# Shaping a minibinder against a Halorubraceae integrase

Our target is a site-specific integrase from Halorubraceae, possibly a single domain of it.

Target sequence: MELEPIDPETALELYIAEKEMELSKSTLRSHRSRLGHFIRWCDERDITNLNELTGRKLQEFRLWRRNDGDLCKVSVKTQIDTLRVFIRWLGPSTL

Starting minibinder: NPEDEERLRFLQMVNRNAEERKAYHERMLEEAAGDEEVSAKLERIIRLSRKFLRQISSNIAALQS

Modelled complex:
């Protein structure tokens, strides 16, 4: 049986639309950029359905992002913190 | 199958949260009467929420069939 995908881009679009009610234009631009890197990573790993995310995969993203951008430890933390906000917004208690 | 059970639990939590947020924005839309800019933003959020919920519901139905 083939599952209909819960598309990461659809989820991001909703997240950004909701946050436009709460966040400054500057903060929103930063979140869009950081989460855009996550979406790009999803594309590279063929993660087309958000139900494929696991704690292991999120750790893989952390390592990938550090190497992809040659980021310092603080910049990687900011990327992951923003992703955690997005994941918490989704509502799964186990990620 | 334990993997399918975990996926179902994940989807049910995501669905519940998305339904709650959609309901919240629907209430905000009712209260925003007369503010066209706020109403337009809320209508877009609700429209995107319906799309998102359709994807979640489809995945839940597939796991339960």
């Amino acid at each position: 049986m083939e599952l209909e995908p819960i598309d990461p881009e659809t989820a991001l679009e909703l997240y950004i639309a909701e946050k436009e009610m709460e966040l400054s234009k500057s903060t929103l631009r930063s979140h869009r950029s950081r989460l855009g890197h996550f979406i790009r990573w999803c594309d590279e790993r063929d993660i087309t359905n958000l139900n494929e995310l696991t704690g292991r995969k999120l750790q893989e993203f952390r390592l990938w992002r550090r190497n992809d951008g040659d980021l310092c430890k603080v910049s990687v933390k900011t990327q992951i913190d923003t992703l955690r906000v997005f994941i918490r917004w989704l509502g799964p208690s186990t990620l | 199958n334990p993997e399918d059970e975990e996926r179902l639990r994940f989807l049910q939590m995501v669905n519940r949260n998305a339904e709650e947020r959609k309901a919240y924005h629907e209430r905000m839309l009712e209260e925003a009467a007369g503010d066209e800019e706020v109403s337009a933003k809320l209508e877009r959020i609700i429209r995107l929420s319906r799309k998102f919920l359709r994807q979640i519901s489809s995945n839940i139905a597939a796991l339960q069939s």

Nothing here is measured: every structure and binding effect is a computational prediction.

## 1. R44K and N59S

We begin on the binder's second helix. R44 forms a salt bridge with target E13, while N59 touches I6 and hydrogen-bonds to N49, N51 and the E4 backbone. With R44K and N59S, the binder is predicted to bind about as tightly, so we keep the parent. K44 only grazes target A17 and E20, and S59 retains just E4. The contacts don't explain why these losses cost so little.

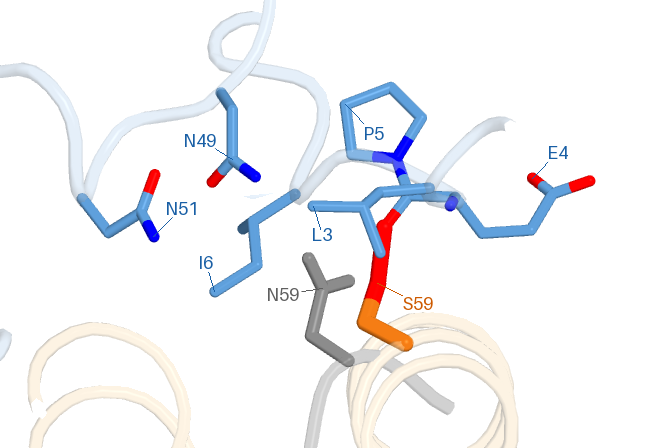
N59S near target E4, I6, N49 and N51, with the old side chain gray, the new one orange and target residues blue. The close-ups each come from a single predicted structure, whose polar contacts are dashed; the text goes by what most predictions agree on, which may be fewer bonds.

## 2. I56Y

Binder I56, on the same helix, rests against target I6. Computed scoring places I56Y below the parent. Tyrosine still reaches I6, but binder F52 loses it, and binder Q55 loses its bond to the target's D7 backbone. The larger ring may crowd its neighbors.

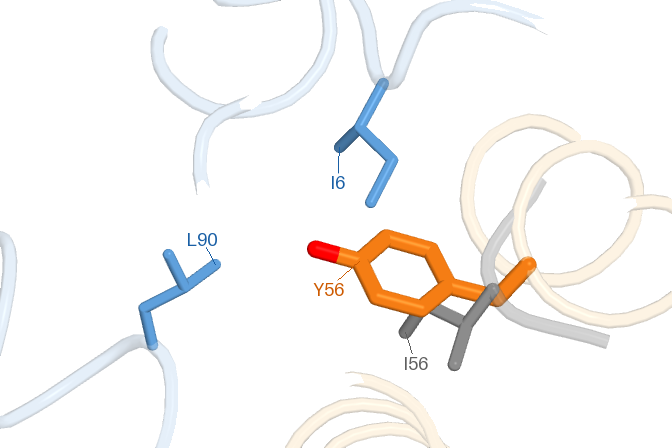
I56Y beside target I6 and L90.

## 3. I45L

Binder I45, also on helix two, meets target A17, E18 and M21. The I45L form is predicted to perform far worse than the parent. Leucine loses M21, and the bond from binder Q55 to D7 goes too. These side chains are isomers, so shape probably matters here.

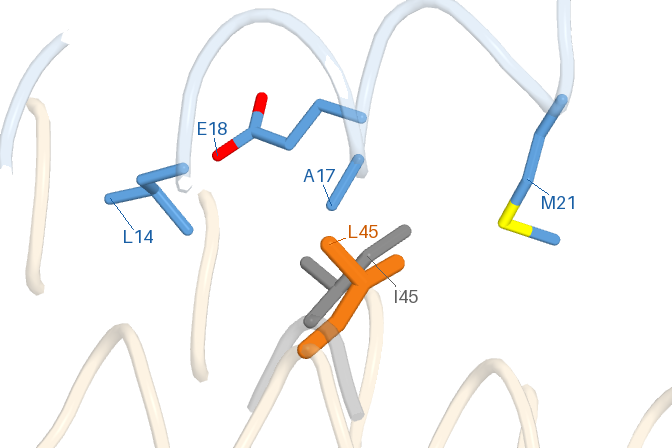
I45L among target L14, A17, E18 and M21.

## 4. Q55V and N59L

Binder Q55 touches target I6 and T10 and bonds to the D7 backbone; N59 bonds to E4, N49 and N51. Judged against the parent, the Q55V/N59L variant's predicted hold is looser. V55 merely brushes the target, and L59 lies against P5 and I6. Neither side chain can hydrogen-bond, a plausible cost beside a loop with exposed backbone.

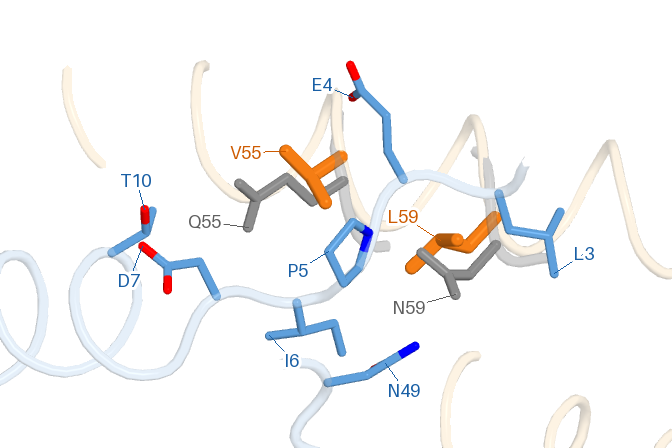
Q55V and N59L along target E4, P5, I6, D7 and T10.

## 5. R21E and A62M

On the binder's first helix, R21 pairs with target E18, leans on W89 and bonds to its backbone. A62, on the second, skims target M1 and L3. With R21E and A62M, the binder is expected to bind far less tightly. M62 settles against M1, E2 and L3, but E21 puts a negative charge beside E18. Repulsion is the likely culprit, though neither substitution appears alone.

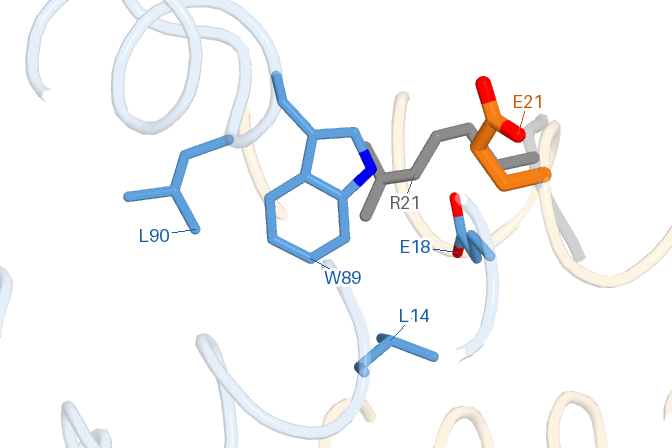
R21E near target E18 and W89.

## 6. I45L and F52M

Here I45, with its contacts to target A17, E18 and M21, changes alongside binder F52, which sits among I6, A11, L14 and L90. Computed scoring puts I45L/F52M far below the parent. L45 again misses M21, and M52 loses I6 and L14. Methionine may fill this hydrophobic patch poorly, but I45L alone could account for the drop.

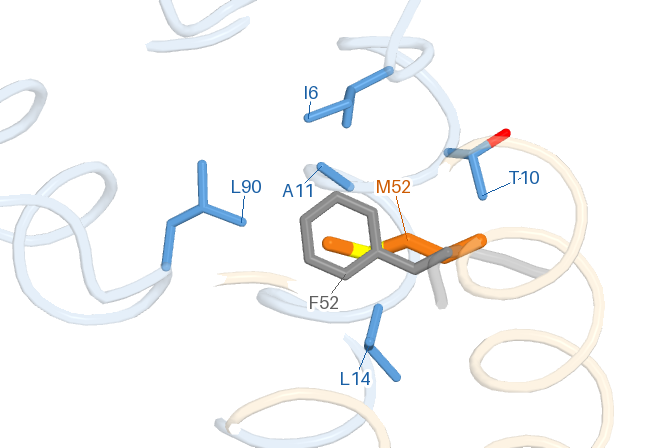
F52M among target I6, A11, L14 and L90.

## 7. E6R and R7K

Early in the binder's first helix, E6 has no stable target contact and R7 just grazes target L3. The E6R/R7K form is predicted to perform better, and becomes our parent. K7 now meets target N51, while R6 finds no steady partner. Added positive charge may suit this acidic target, though we cannot separate the substitutions. Binder Q55's bond to D7 disappears here too, so it seems dispensable.

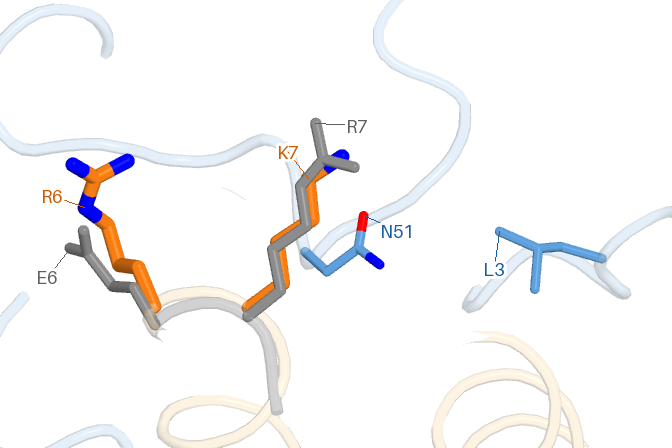
E6R and R7K near target L3 and N51.

## 8. L11D

One turn along, binder L11 makes only glancing contact with target I6 and N51. Against the parent, the L11D variant's modelled hold is firmer, so we carry it forward. D11 touches and hydrogen-bonds to N51, while binder N59 gives up its own bond there. A short polar side chain apparently suits this amide better than a loosely seated leucine.

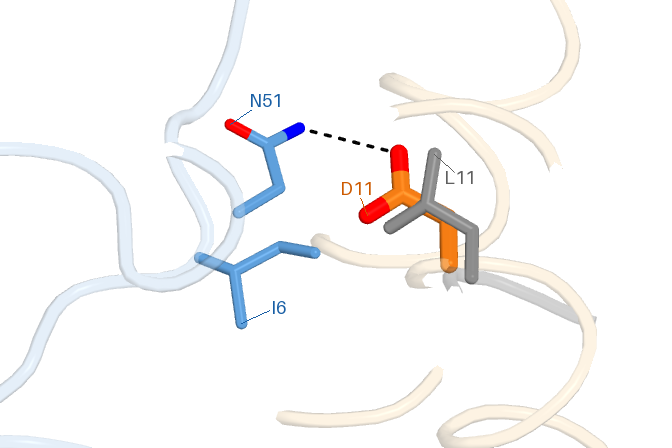
L11D beside target I6 and N51.

## 9. S58Y and L63T

Near the end of the binder's second helix, S58 brushes target L3 and E4, and L63 now has no lasting contact. With S58Y and L63T, predicted binding is far weaker. The variant cannot be placed reliably on the target. Tyrosine may be too bulky beside the loop, or threonine may weaken the helix.

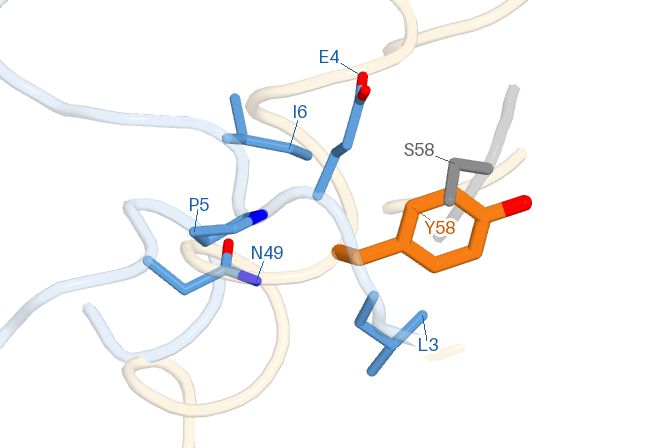
S58Y laid onto the parent's pose, near target L3, E4, P5 and I6.

## 10. F10I

Binder F10, on the first helix, lies against target L50, N51 and P92. Computed scoring ranks F10I below the parent. Isoleucine keeps only N51, and binder M13 loses target S93. The broad ring seems to span a gap that isoleucine cannot.

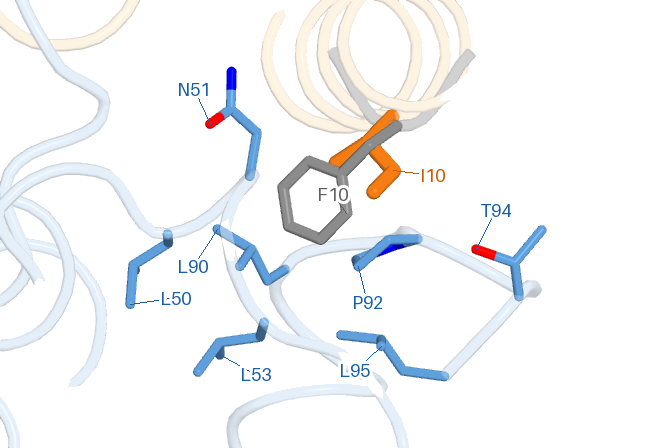
F10I near target L50, N51 and P92.

## 11. Q55F

In this parent, binder Q55 touches target P5, I6 and T10 and bonds to the P5 backbone. The Q55F form is predicted to perform far worse. No dependable binding arrangement emerges. Both phenylalanine and the earlier valine remove the amide, suggesting that this position benefits from hydrogen bonding.

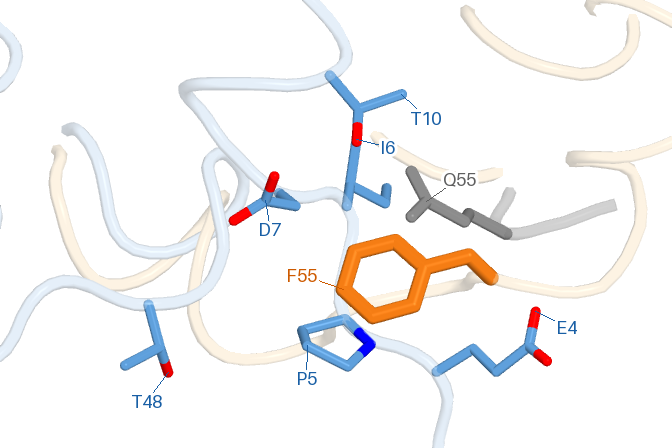
Q55F laid onto the parent's pose, near target P5, I6, D7 and T10.

## 12. R21I and S57A

We return to binder R21, partner of target E18 and W89, along with S57, which has no steady contact from helix two. The R21I/S57A variant's predicted hold is firmer than the parent's, and we keep both substitutions. I21 gives up the polar bonds but stays against W89. Binder F52 gains target T10 and L50, and Q55 gains E4, while K41 loses M21. Hydrophobic contact with W89 may be enough, and alanine may steady the helix; either could contribute.

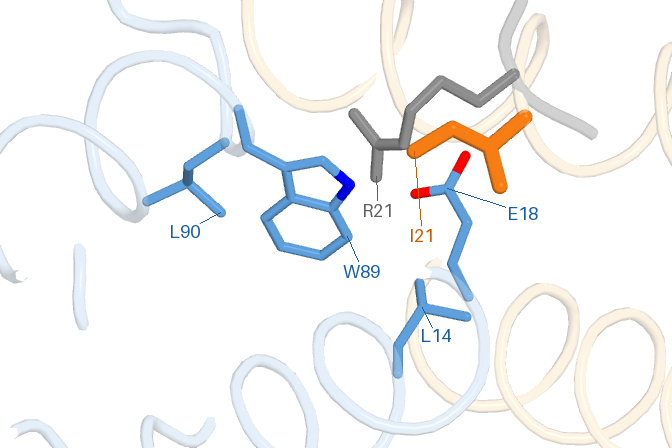
R21I near target E18 and W89.

## 13. R44K

Binder R44 still forms its salt bridge with target E13. With R44K alone, the binder is predicted to bind less tightly. Lysine touches A17 instead, and binder N17 gains a bond to the target's L90 backbone. Arginine's longer reach probably serves E13 better. In design 1, N59S or the different parent may have masked that cost.

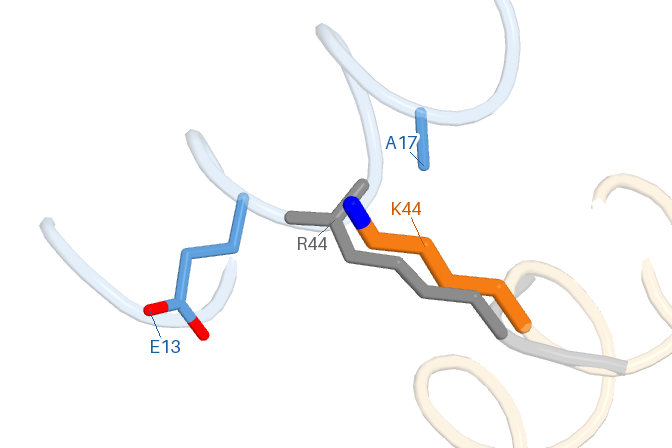
R44K near target E13 and A17.

## 14. I45E and F52H

Binder I45 covers target A17, E18 and M21, and F52 now contacts I6, T10, A11, L14, L50 and L90. Computed scoring places I45E/F52H far below the parent. The model finds no convincing placement. Both substitutions bring polarity to largely hydrophobic contacts, and E45 might also repel target E18.

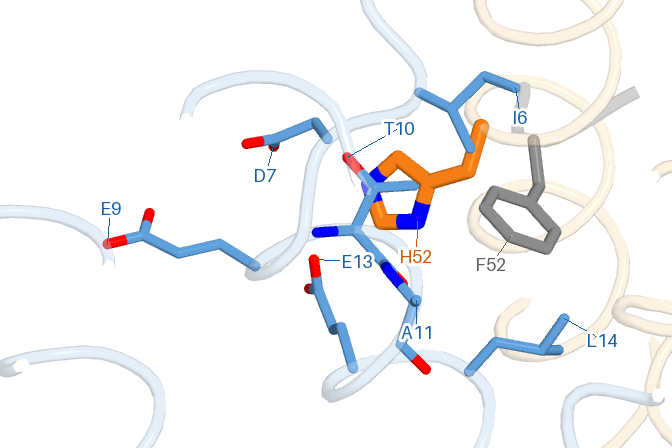
F52H laid onto the parent's pose, near target I6, T10, A11 and L14.

## 15. N17Q and I45Q

On the binder's first helix, N17 touches target L90 and bonds to the W89 backbone; I45 still faces A17, E18 and M21. The N17Q/I45Q form is predicted to perform far worse than the parent. Its position on the target is uncertain. Losing isoleucine's fit would agree with the other designs changing position 45, but the longer Q17 could share the blame.

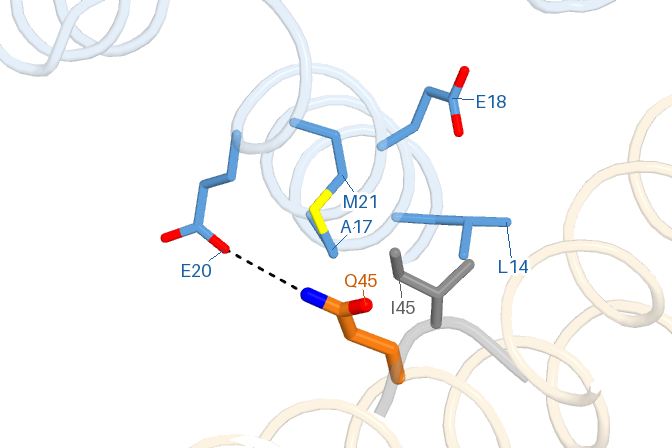
I45Q near target A17, E18 and M21.

## 16. D11N and V14L

Binder D11 touches target I6 and bonds to N51, while nearby V14 rests on L90 and P92. Judged against the parent, the D11N/V14L variant's computed hold is far looser. N11 keeps the N51 bond, and L14 trades P92 for I6. Binder R6, K7 and M13 lose their contacts with target L53, N51 and S93 respectively, despite gains elsewhere. Leucine's bulk may shift the first helix, or the lost charge may matter.

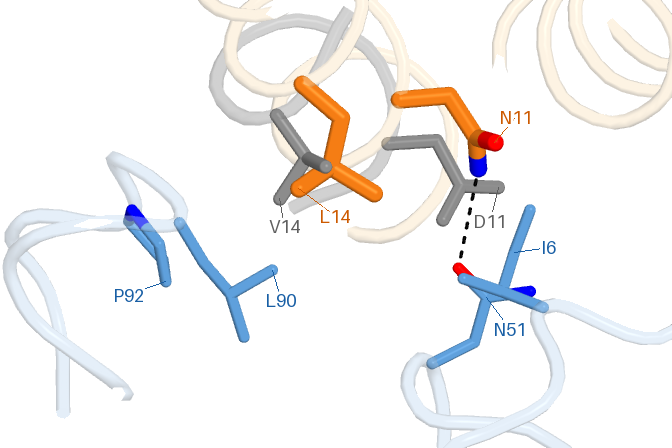
D11N and V14L near target I6, N51, L90 and P92.

## What this target wants

Our best is design 12, carrying E6R, R7K, L11D, R21I and S57A. It is predicted to bind far better than the start, with a confidently modelled interface.

Final sequence: NPEDERKLRFDQMVNRNAEEIKAYHERMLEEAAGDEEVSAKLERIIRLSRKFLRQIASNIAALQS

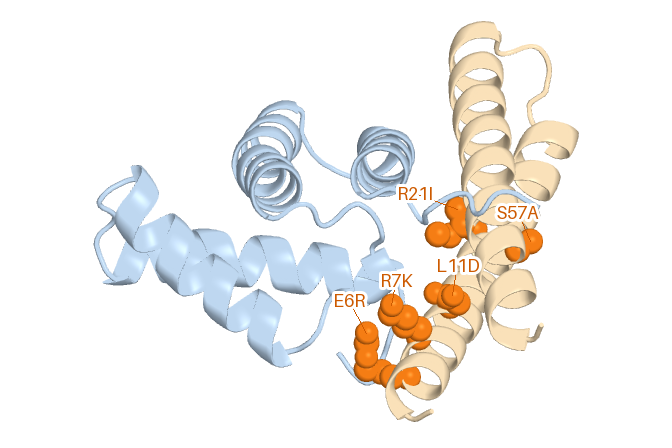
The final complex, target pale blue and binder pale orange, with side chains changed from the start as orange spheres.

The predictions favor closely fitted hydrophobic side chains on the binder: isoleucine at 45 against target M21, phenylalanine at 10 against L50 and P92, and isoleucine at 56 against I6. Paired substitutions give more tentative support to F52 in the patch around target L14 and L90, V14 beside P92, and I21 against W89.

Around these, they favor polar partners: aspartate at 11 for target N51, arginine at 44 for E13, and glutamine at 55 along the loop around P5. Binder R6 and K7 help as a pair in the models, with R6 ultimately bonding to the target's N51 and L53 backbone.

The predictions discourage aromatic rings at binder positions 55 and 56, and possibly 58, as well as acids facing target E18. They also argue against replacing binder I45, even with leucine.